The target is an acyl-CoA thioesterase from Actinomycetes.

Target sequence: MNNAVALEYLEAGRWDWMGRQGIVHGDRVVAVVASIQLDYLAEIPRGEVEVRTRLESPTEAEIADDDLTFRARFRQRLHLPQVPGPAVDALVTVAFLDTELRCLVSMQDFLAAAAPADGAAYYRVECR

Starting nanobody (VHH), numbered sequentially along the chain: QVQLVESGGGLVRTGGSLRLSCAASGSISKKSLFKWYRQAPGLQREWIATITSDGRVNYASSVEGRFTGSRENEETVYLYLNNLEPEDTAVYYCEVWDLLTVEQYWGQGTQVTVSS

The predicted pose of the binder on its target:
């Protein structure tokens, strides 16, 4: 598996995670990648892989510096079926963007915007 | 560990009102975000409202104008259901995010039944 394919799996995993929160393509508030730290721990042959995605708890510095409100980190791991341990371990730093106001918004506003689009109503965000 | 408990459901006639409560027990931080959902039999779970840590409320279009969400404190929110119709019959669930620990919790739900 080359690096581009691994990044595609990771992106799909983040979209799956966002879908569970009610965020779909074309929503006003989106998560955008700011950086990726990625470790290749084993070779992945072509085929099905499992992507496990979670939000990582903030550090004390992030809480103190108010970065928690405007950035988050996804921990993502690629696993082969029936094989212990991850083949790829990634830490993906995201920022949250209001595409209409073109400003950064908080993780709370991102999670609040996770409302299903079919129920879209007036919604307010606080820009950075 | 946080436990999330909904209450206030019941049987009500069309046009009636109910107040649902959602309370977190245990140690939730001073920053929490609550969401209300409902699920009618045989249907997918539907988002209803989101209540932010600073008290802002977003509503699904299906309930806007009839339902009102409010926050009492970091552990407790309400959902006021007004002008209820039979289509509002569902189990109502709350979800909470602890925004400092980035942990998610779900309640077990409370039944709302609206009769003709």
């Amino acid at each position: 598996m080359n690096n581009a394919v691994a990044l595609e799996y990771l992106e799909a995993g983040r979209w799956d995670w966002m879908g569970r929160q009610g965020i779909v393509h074309g929503d006003r508030v989106v998560a955008v990648v700011a950086s990726i730290q990625l470790d290749y721990l084993a070779e992945i042959p072509r085929g099905e892989v499992e992507v496990r995605t979670r939000l990582e708890s903030p550090t004390e510095a992030e809480i103190a510096d108010d970065d928690l409100t405007f950035r988050a980190r996804f921990r993502q791991r690629l696993h082969l079926p029936q094989v212990p341990g991850p083949a790829v371990d990634a830490l993906v730093t995201v920022a949250f963007l209001d595409t209409e106001l073109r400003c950064l918004v908080s993780m709370q506003d991102f999670l609040a915007a996770a409302a299903p689009a079919d129920g879209a109503a007036y919604y307010r965000v606080e820009c950075r | 560990q946080v436990q999330l408990v909904e209450s206030g459901g019941g049987l009500v006639r069309t046009g009636g009102s109910l107040r649902l409560s959602c309370a977190a027990s245990g140690s939730i931080s001073k920053k929490s975000l609550f969401k209300w959902y409902r699920q009618a039999p045989g249907l997918q779970r539907e988002w209803i409202a989101t209540i932010t840590s600073d008290g802002r409320v977003n509503y699904a279009s299906s309930v806007e104008g009839r339902f009102t969400g409010s926050r009492e404190n970091e552990e407790t929110v309400y959902l006021y259901l007004n002008n209820l119709e039979p289509e509002d019959t569902a189990v109502y669930y709350c979800e909470v995010w602890d925004l400092l620990t980035v942990e998610q919790y779900w309640g077990q739900g409370t039944q709302v039944t609206v009769s003709s």

Every effect described here rests on a computer's assessment of a predicted complex, so neither structures nor outcomes were measured.

The first step combined Leu33→Tyr in the binder's CDR1 with Asp54→Asn in CDR2, and was predicted to be strongly damaging. Leu33 had rested against the target's helical Gln108, Leu111 and Ala112, while Asp54 lay near the like-charged target Glu126. The variant could not be placed reliably on the target. Removing a repulsion seems harmless, so crowding by tyrosine is the likelier cause, though the two effects were not separated.

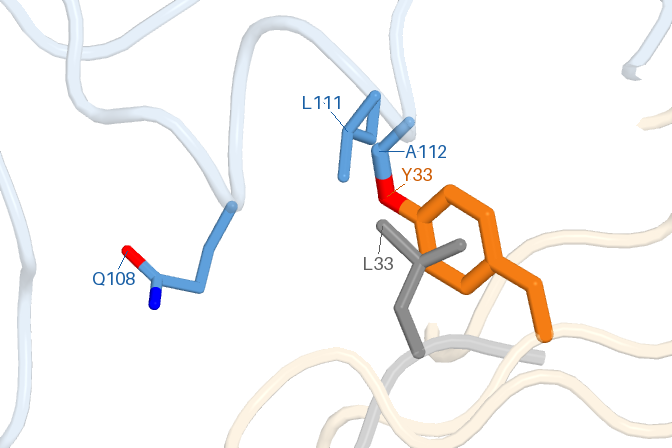
Leu33→Tyr beside target Gln108, Leu111 and Ala112, with the old side chain gray, the new one orange and target residues blue. Dashes in these pictures mark polar contacts in a single prediction; the text follows the consensus of the predictions, so the two can differ.

Lys35→Trp, in CDR1, was predicted to be deleterious. The lysine had donated a hydrogen bond to the backbone of target Leu111, and with tryptophan no dependable binding mode emerged. A rigid double ring may not fit where a slender, flexible chain had reached.

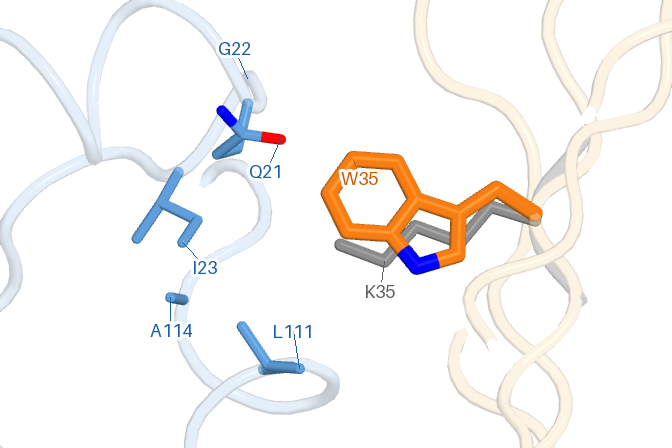
Lys35→Trp with target Gln21, Gly22, Ile23, Leu111 and Ala114.

Thr50→Ile, in CDR2, was predicted to be highly advantageous and became the running best. Threonine had touched only target Ala112, whereas isoleucine covered Ala115 too. Alanines offer small nonpolar surfaces, which probably suit a longer hydrocarbon side chain better than a hydroxyl group. The binder also shifted, bringing its Arg56, Ser61 and Trp97 into contact with target Tyr123, Asp118 and Gln21, respectively. In exchange, binder Leu33 left target Ala112 and binder Lys35 lost its hydrogen bond.

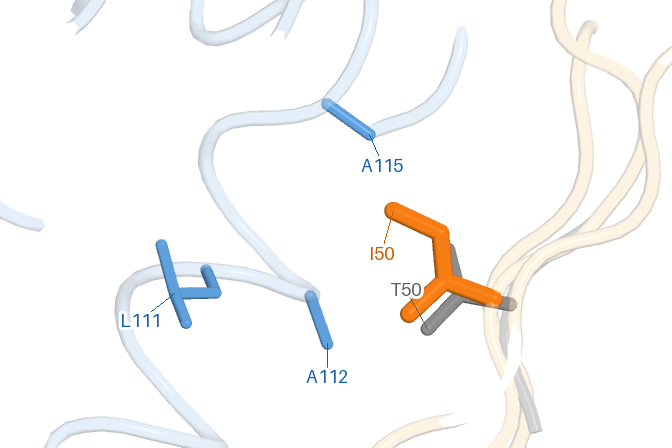
Thr50→Ile with target Leu111, Ala112 and Ala115.

Together, Asn58→Tyr and Tyr59→Trp in CDR2 were predicted to be severely deleterious. Asn58 had hydrogen-bonded to the backbone of target Ala112 and leaned on target Tyr123. Tyrosine still touched both, but traded the backbone bond for one to target Asp109, and binder Arg56 came away from Tyr123. Neither residue at position 59 made a lasting contact. The lost backbone bond is a plausible cause, although the pairing leaves that uncertain.

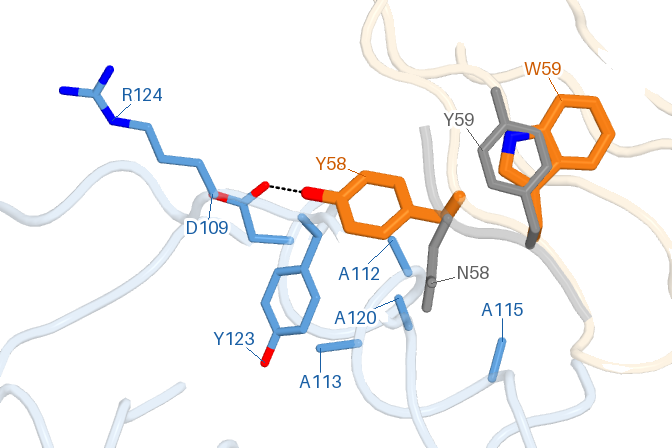
Asn58→Tyr and Tyr59→Trp with target residues including Asp109, Ala112 and Tyr123.

The next step paired Ile50→Val with Ser53→Val in CDR2 and was predicted to be very damaging. Ile50 had spanned target Ala112 and Ala115, and Ser53 had held target Gln108 through both backbone and side chain. The variant found no convincing position on the target. Valine is shorter than isoleucine and lacks serine's hydroxyl, so either substitution could have been responsible.

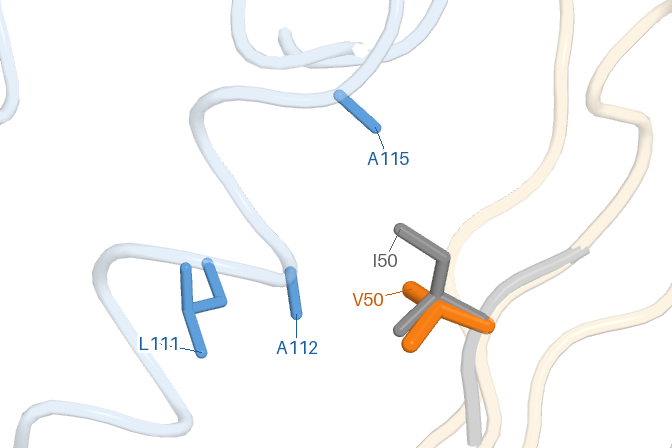
Ile50→Val, laid onto the earlier design's pose, with target Leu111, Ala112 and Ala115.

Thr52→Glu with Asn58→Tyr, both in CDR2, was predicted to be strongly deleterious. Thr52 had nestled against target Gln108 and Tyr123, near Asn58 and its bond to the target backbone. This time the arrangement of the complex became uncertain. Glutamate may have been repelled by target Asp109, but Tyr58 had already appeared in a poor variant, so the blame cannot be assigned.

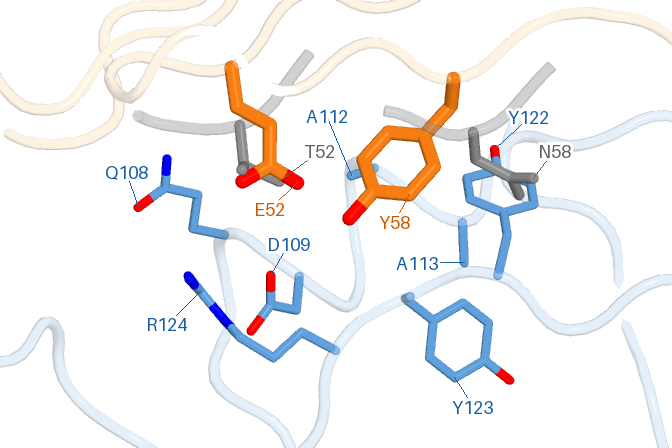
Thr52→Glu and Asn58→Tyr with target residues including Gln108, Asp109, Ala112 and Tyr123.

In CDR3, Trp97→Phe and Thr101→Ser were jointly predicted to be beneficial, and both joined Ile50 in the running best. Phenylalanine kept tryptophan's contacts with target Trp17, Leu55 and Leu111 but gave up the polar Gln21. Serine, like threonine, only grazed target Ser57. Elsewhere, binder Glu64 reached target Tyr122, and binder Arg56 lost some packing on target Tyr123. The smaller ring may sit more comfortably in this hydrophobic patch, but neither substitution was tested alone.

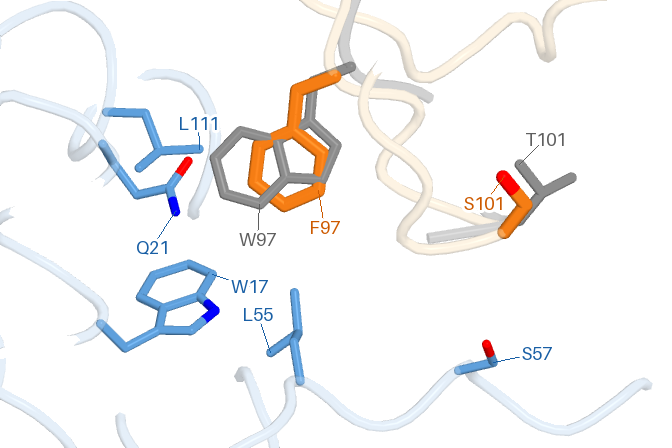
Trp97→Phe and Thr101→Ser with target Trp17, Gln21, Leu55, Ser57 and Leu111.

Asn58→Asp, in CDR2, was predicted to be highly damaging. In the running best, asparagine had hydrogen-bonded to the backbones of target Ala112 and Ala120 and lain against target Tyr123. Aspartate replaced all of this with a salt bridge to target Arg124, and the binder moved, losing the hydrogen bond from its Arg56 to Tyr123. Unlike asparagine, aspartate cannot donate a side-chain hydrogen bond to a backbone carbonyl, which may explain why a new ion pair did not compensate.

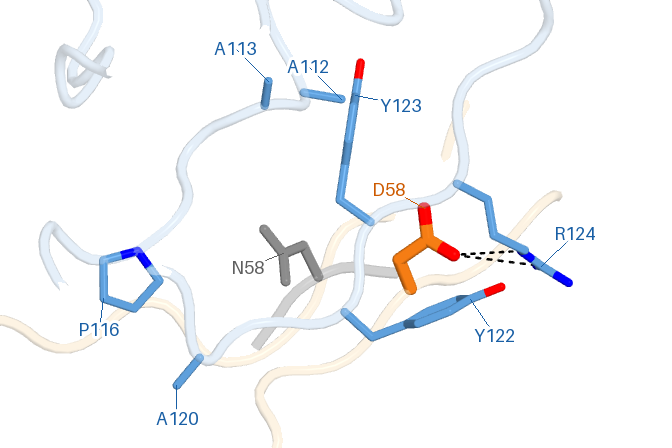
Asn58→Asp with target residues including Ala112, Ala120, Tyr123 and Arg124.

Ser101→Ile, in CDR3, was predicted to be neutral and was not kept. Both side chains merely brushed target Ser57, suggesting that their chemistry mattered little here. Added contacts from binder Arg56 to target Tyr123 and from binder Leu99 to target Leu111 brought no evident benefit.

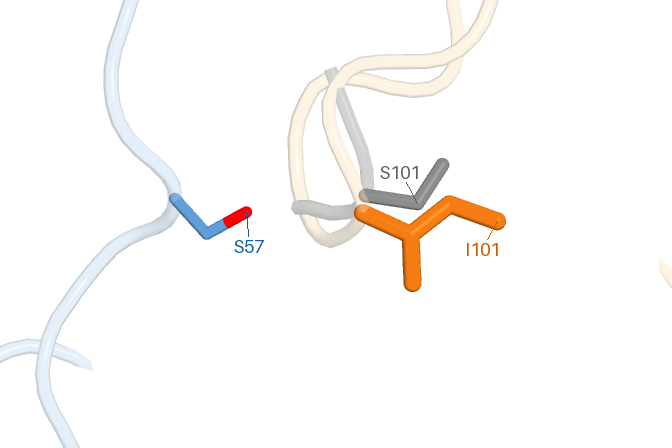
Ser101→Ile beside target Ser57.

The CDR2 substitutions Arg56→Asn and Asn58→Gly were predicted to be severely damaging. Arg56 had formed salt bridges with target Asp109 and Glu126, plus hydrogen bonds to target Tyr123 and the backbone of target Arg124. Asparagine in its place only rested on Tyr123. Glycine lost Asn58's bonds to the target backbone and scarcely reached target Ala121. Dismantling this polar network probably caused the decline, though each position's share is unknown.

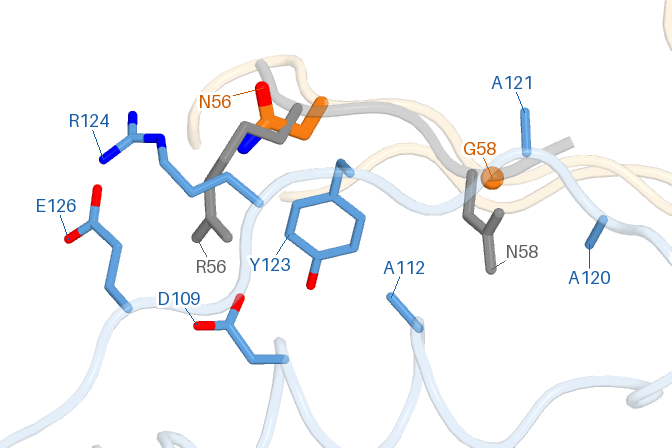
Arg56→Asn and Asn58→Gly with target residues including Asp109, Tyr123, Arg124 and Glu126.

Tyr59→Leu, in CDR2, was predicted to be tolerated, leaving the running best unchanged. Tyrosine had lain against target Tyr122 and shared a main-chain hydrogen bond with target Ala120. Leucine made only glancing contact with Ala120, while binder Thr52 gained contact with target Tyr123. The aromatic ring therefore seemed dispensable.

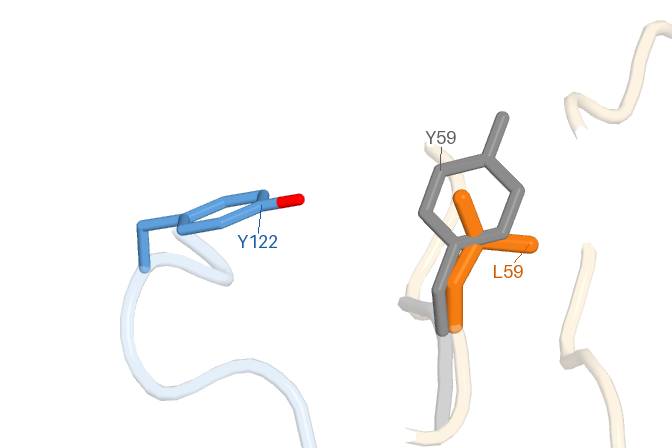
Tyr59→Leu beside target Tyr122.

Val102→Phe, in CDR3, was predicted to be advantageous and was carried into the running best. Valine had touched target Leu55 and Ser57. Phenylalanine kept Leu55 and extended to target Pro58, Thr69, Ala72 and Met107, apparently filling a largely nonpolar hollow that valine was too small to occupy. Binder Thr52 and Arg56 also settled against target Tyr123. The gain came despite a few losses, including the salt bridge from binder Lys31 to target Asp66.

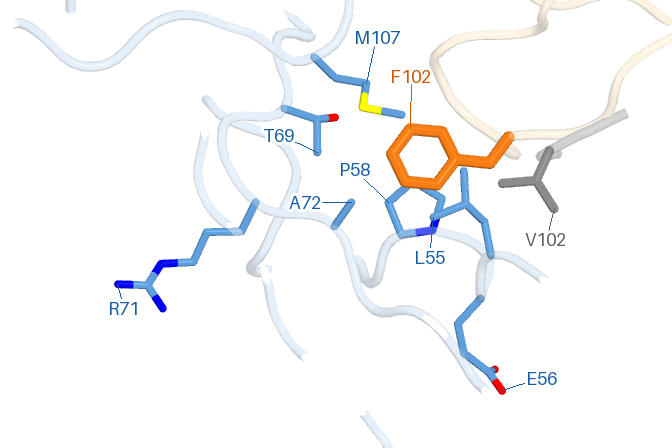
Val102→Phe with target residues including Leu55, Pro58, Thr69, Ala72 and Met107.

Combining Lys31→Trp in CDR1 with Leu100→Arg in CDR3 was predicted to be deleterious. Lys31 had hydrogen-bonded to the backbone of target Asp66 and touched target Asp67, whereas tryptophan lay on Asp67 and its neighbour Leu68 without that bond. Arginine kept leucine's contact with target Ile63 but not with Asp67. Binder Trp47, in the framework, also left target Gln21 and Gly22, and binder Ile50 left target Ala115. This step alone could not show which substitution was at fault.

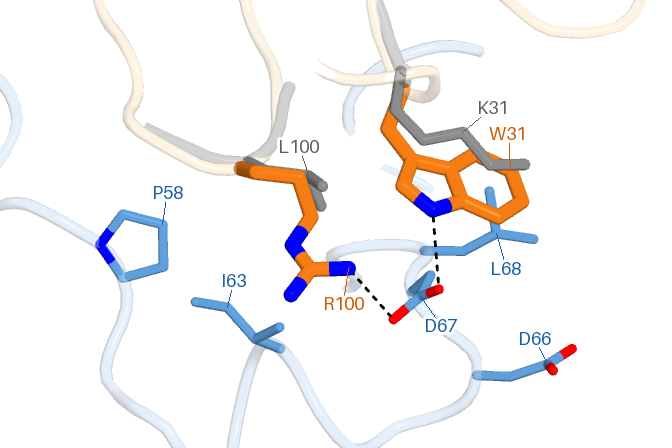
Lys31→Trp and Leu100→Arg with target Pro58, Ile63, Asp66, Asp67 and Leu68.

Phe97→Leu, in CDR3, was predicted to be damaging. The ring had pressed against target Leu55, Met107 and Leu111, but leucine hardly reached even Leu111. The same Trp47 and Ile50 contacts disappeared as in the previous step. Since tryptophan had also engaged this patch, the position seems to need an aromatic side chain's reach as well as hydrophobicity.

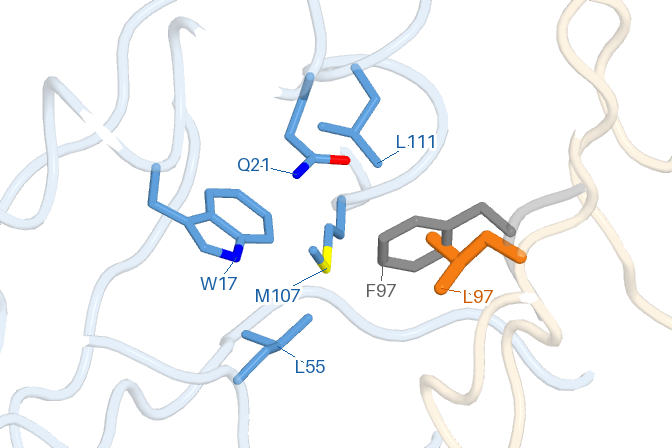
Phe97→Leu with target Trp17, Gln21, Leu55, Met107 and Leu111.

On its own, Lys31→Trp was predicted to be deleterious. Tryptophan replaced lysine's backbone bond with a different hydrogen bond to target Asp66 and spread over target Asp66, Leu68 and Thr69, while binder Trp47 and Ile50 again lost contacts. This acidic loop may prefer a flexible positive side chain to a broader contact surface. The substitution could thus account for the earlier decline when it was paired with Leu100→Arg.

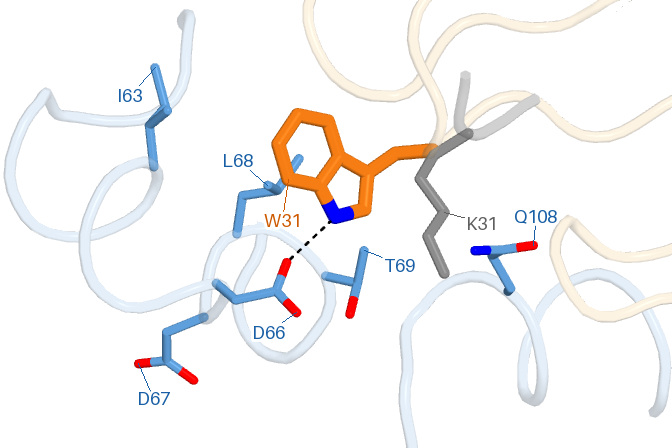
Lys31→Trp with target residues including Asp66, Asp67, Leu68 and Thr69.

Thr52→Tyr, in CDR2, was predicted to be very damaging. Threonine had fitted against target Gln108 and Tyr123, and tyrosine left the complex without a trustworthy arrangement. The earlier Glu52 variant had behaved likewise, which is consistent with little room for a larger side chain.

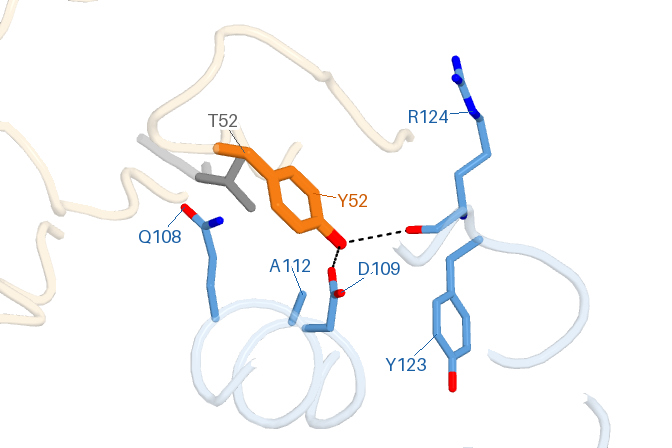
Thr52→Tyr with target Gln108, Asp109, Ala112, Tyr123 and Arg124.

Ser32→Leu in CDR1 together with Leu100→Arg in CDR3 was predicted to be neutral, and neither was adopted. Serine had just grazed target Gln108, and leucine made no lasting contact. Arginine exchanged Leu100's packing on target Ile63 and Asp67 for salt bridges to target Glu60 and Asp67, perhaps an even trade. Binder Trp47 and Ile50 lost the same contacts as in several poorer variants, so those losses alone do not explain the earlier declines.

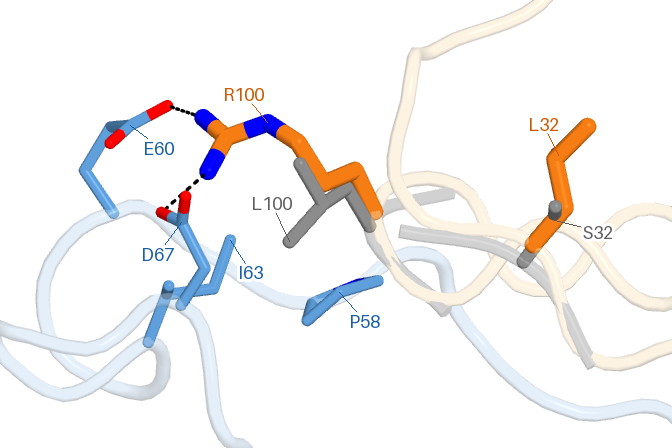
Ser32→Leu and Leu100→Arg with target Pro58, Glu60, Ile63 and Asp67.

The best design overall carried Thr50→Ile, Trp97→Phe, Thr101→Ser and Val102→Phe. Its interface was modelled with confidence and was predicted to be far better than that of the starting nanobody.

Final sequence: QVQLVESGGGLVRTGGSLRLSCAASGSISKKSLFKWYRQAPGLQREWIAIITSDGRVNYASSVEGRFTGSRENEETVYLYLNNLEPEDTAVYYCEVFDLLSFEQYWGQGTQVTVSS

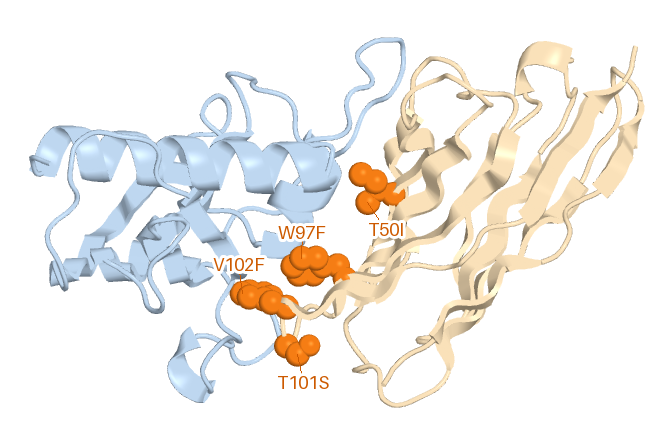
The final complex, with the target pale blue, the binder pale orange and side chains that differ from the start as orange spheres.

For this target, the predictions favored hydrophobic side chains sized to their sites. These were isoleucine at binder position 50, over target Ala112 and Ala115, and phenylalanines at binder positions 97 and 102, around target Leu55 and Met107. Smaller aliphatic residues fared worse at both CDR3 positions.

They also favored keeping the binder's polar contacts. Asn58 supplied an amide to the target backbone, and every variant replacing it did much worse. Lys31 suited the target's acidic Asp66–Asp67 loop. Arg56 paired with target Asp109 and Ser53 bonded to target Gln108, though these two were changed only alongside other residues. Binder positions 59 and 101 appeared more forgiving.

The changes to avoid, by these predictions, were bulky rings at binder positions 31, 35 and 52, and possibly 33, and trading Asn58's backbone hydrogen bonds for a salt bridge.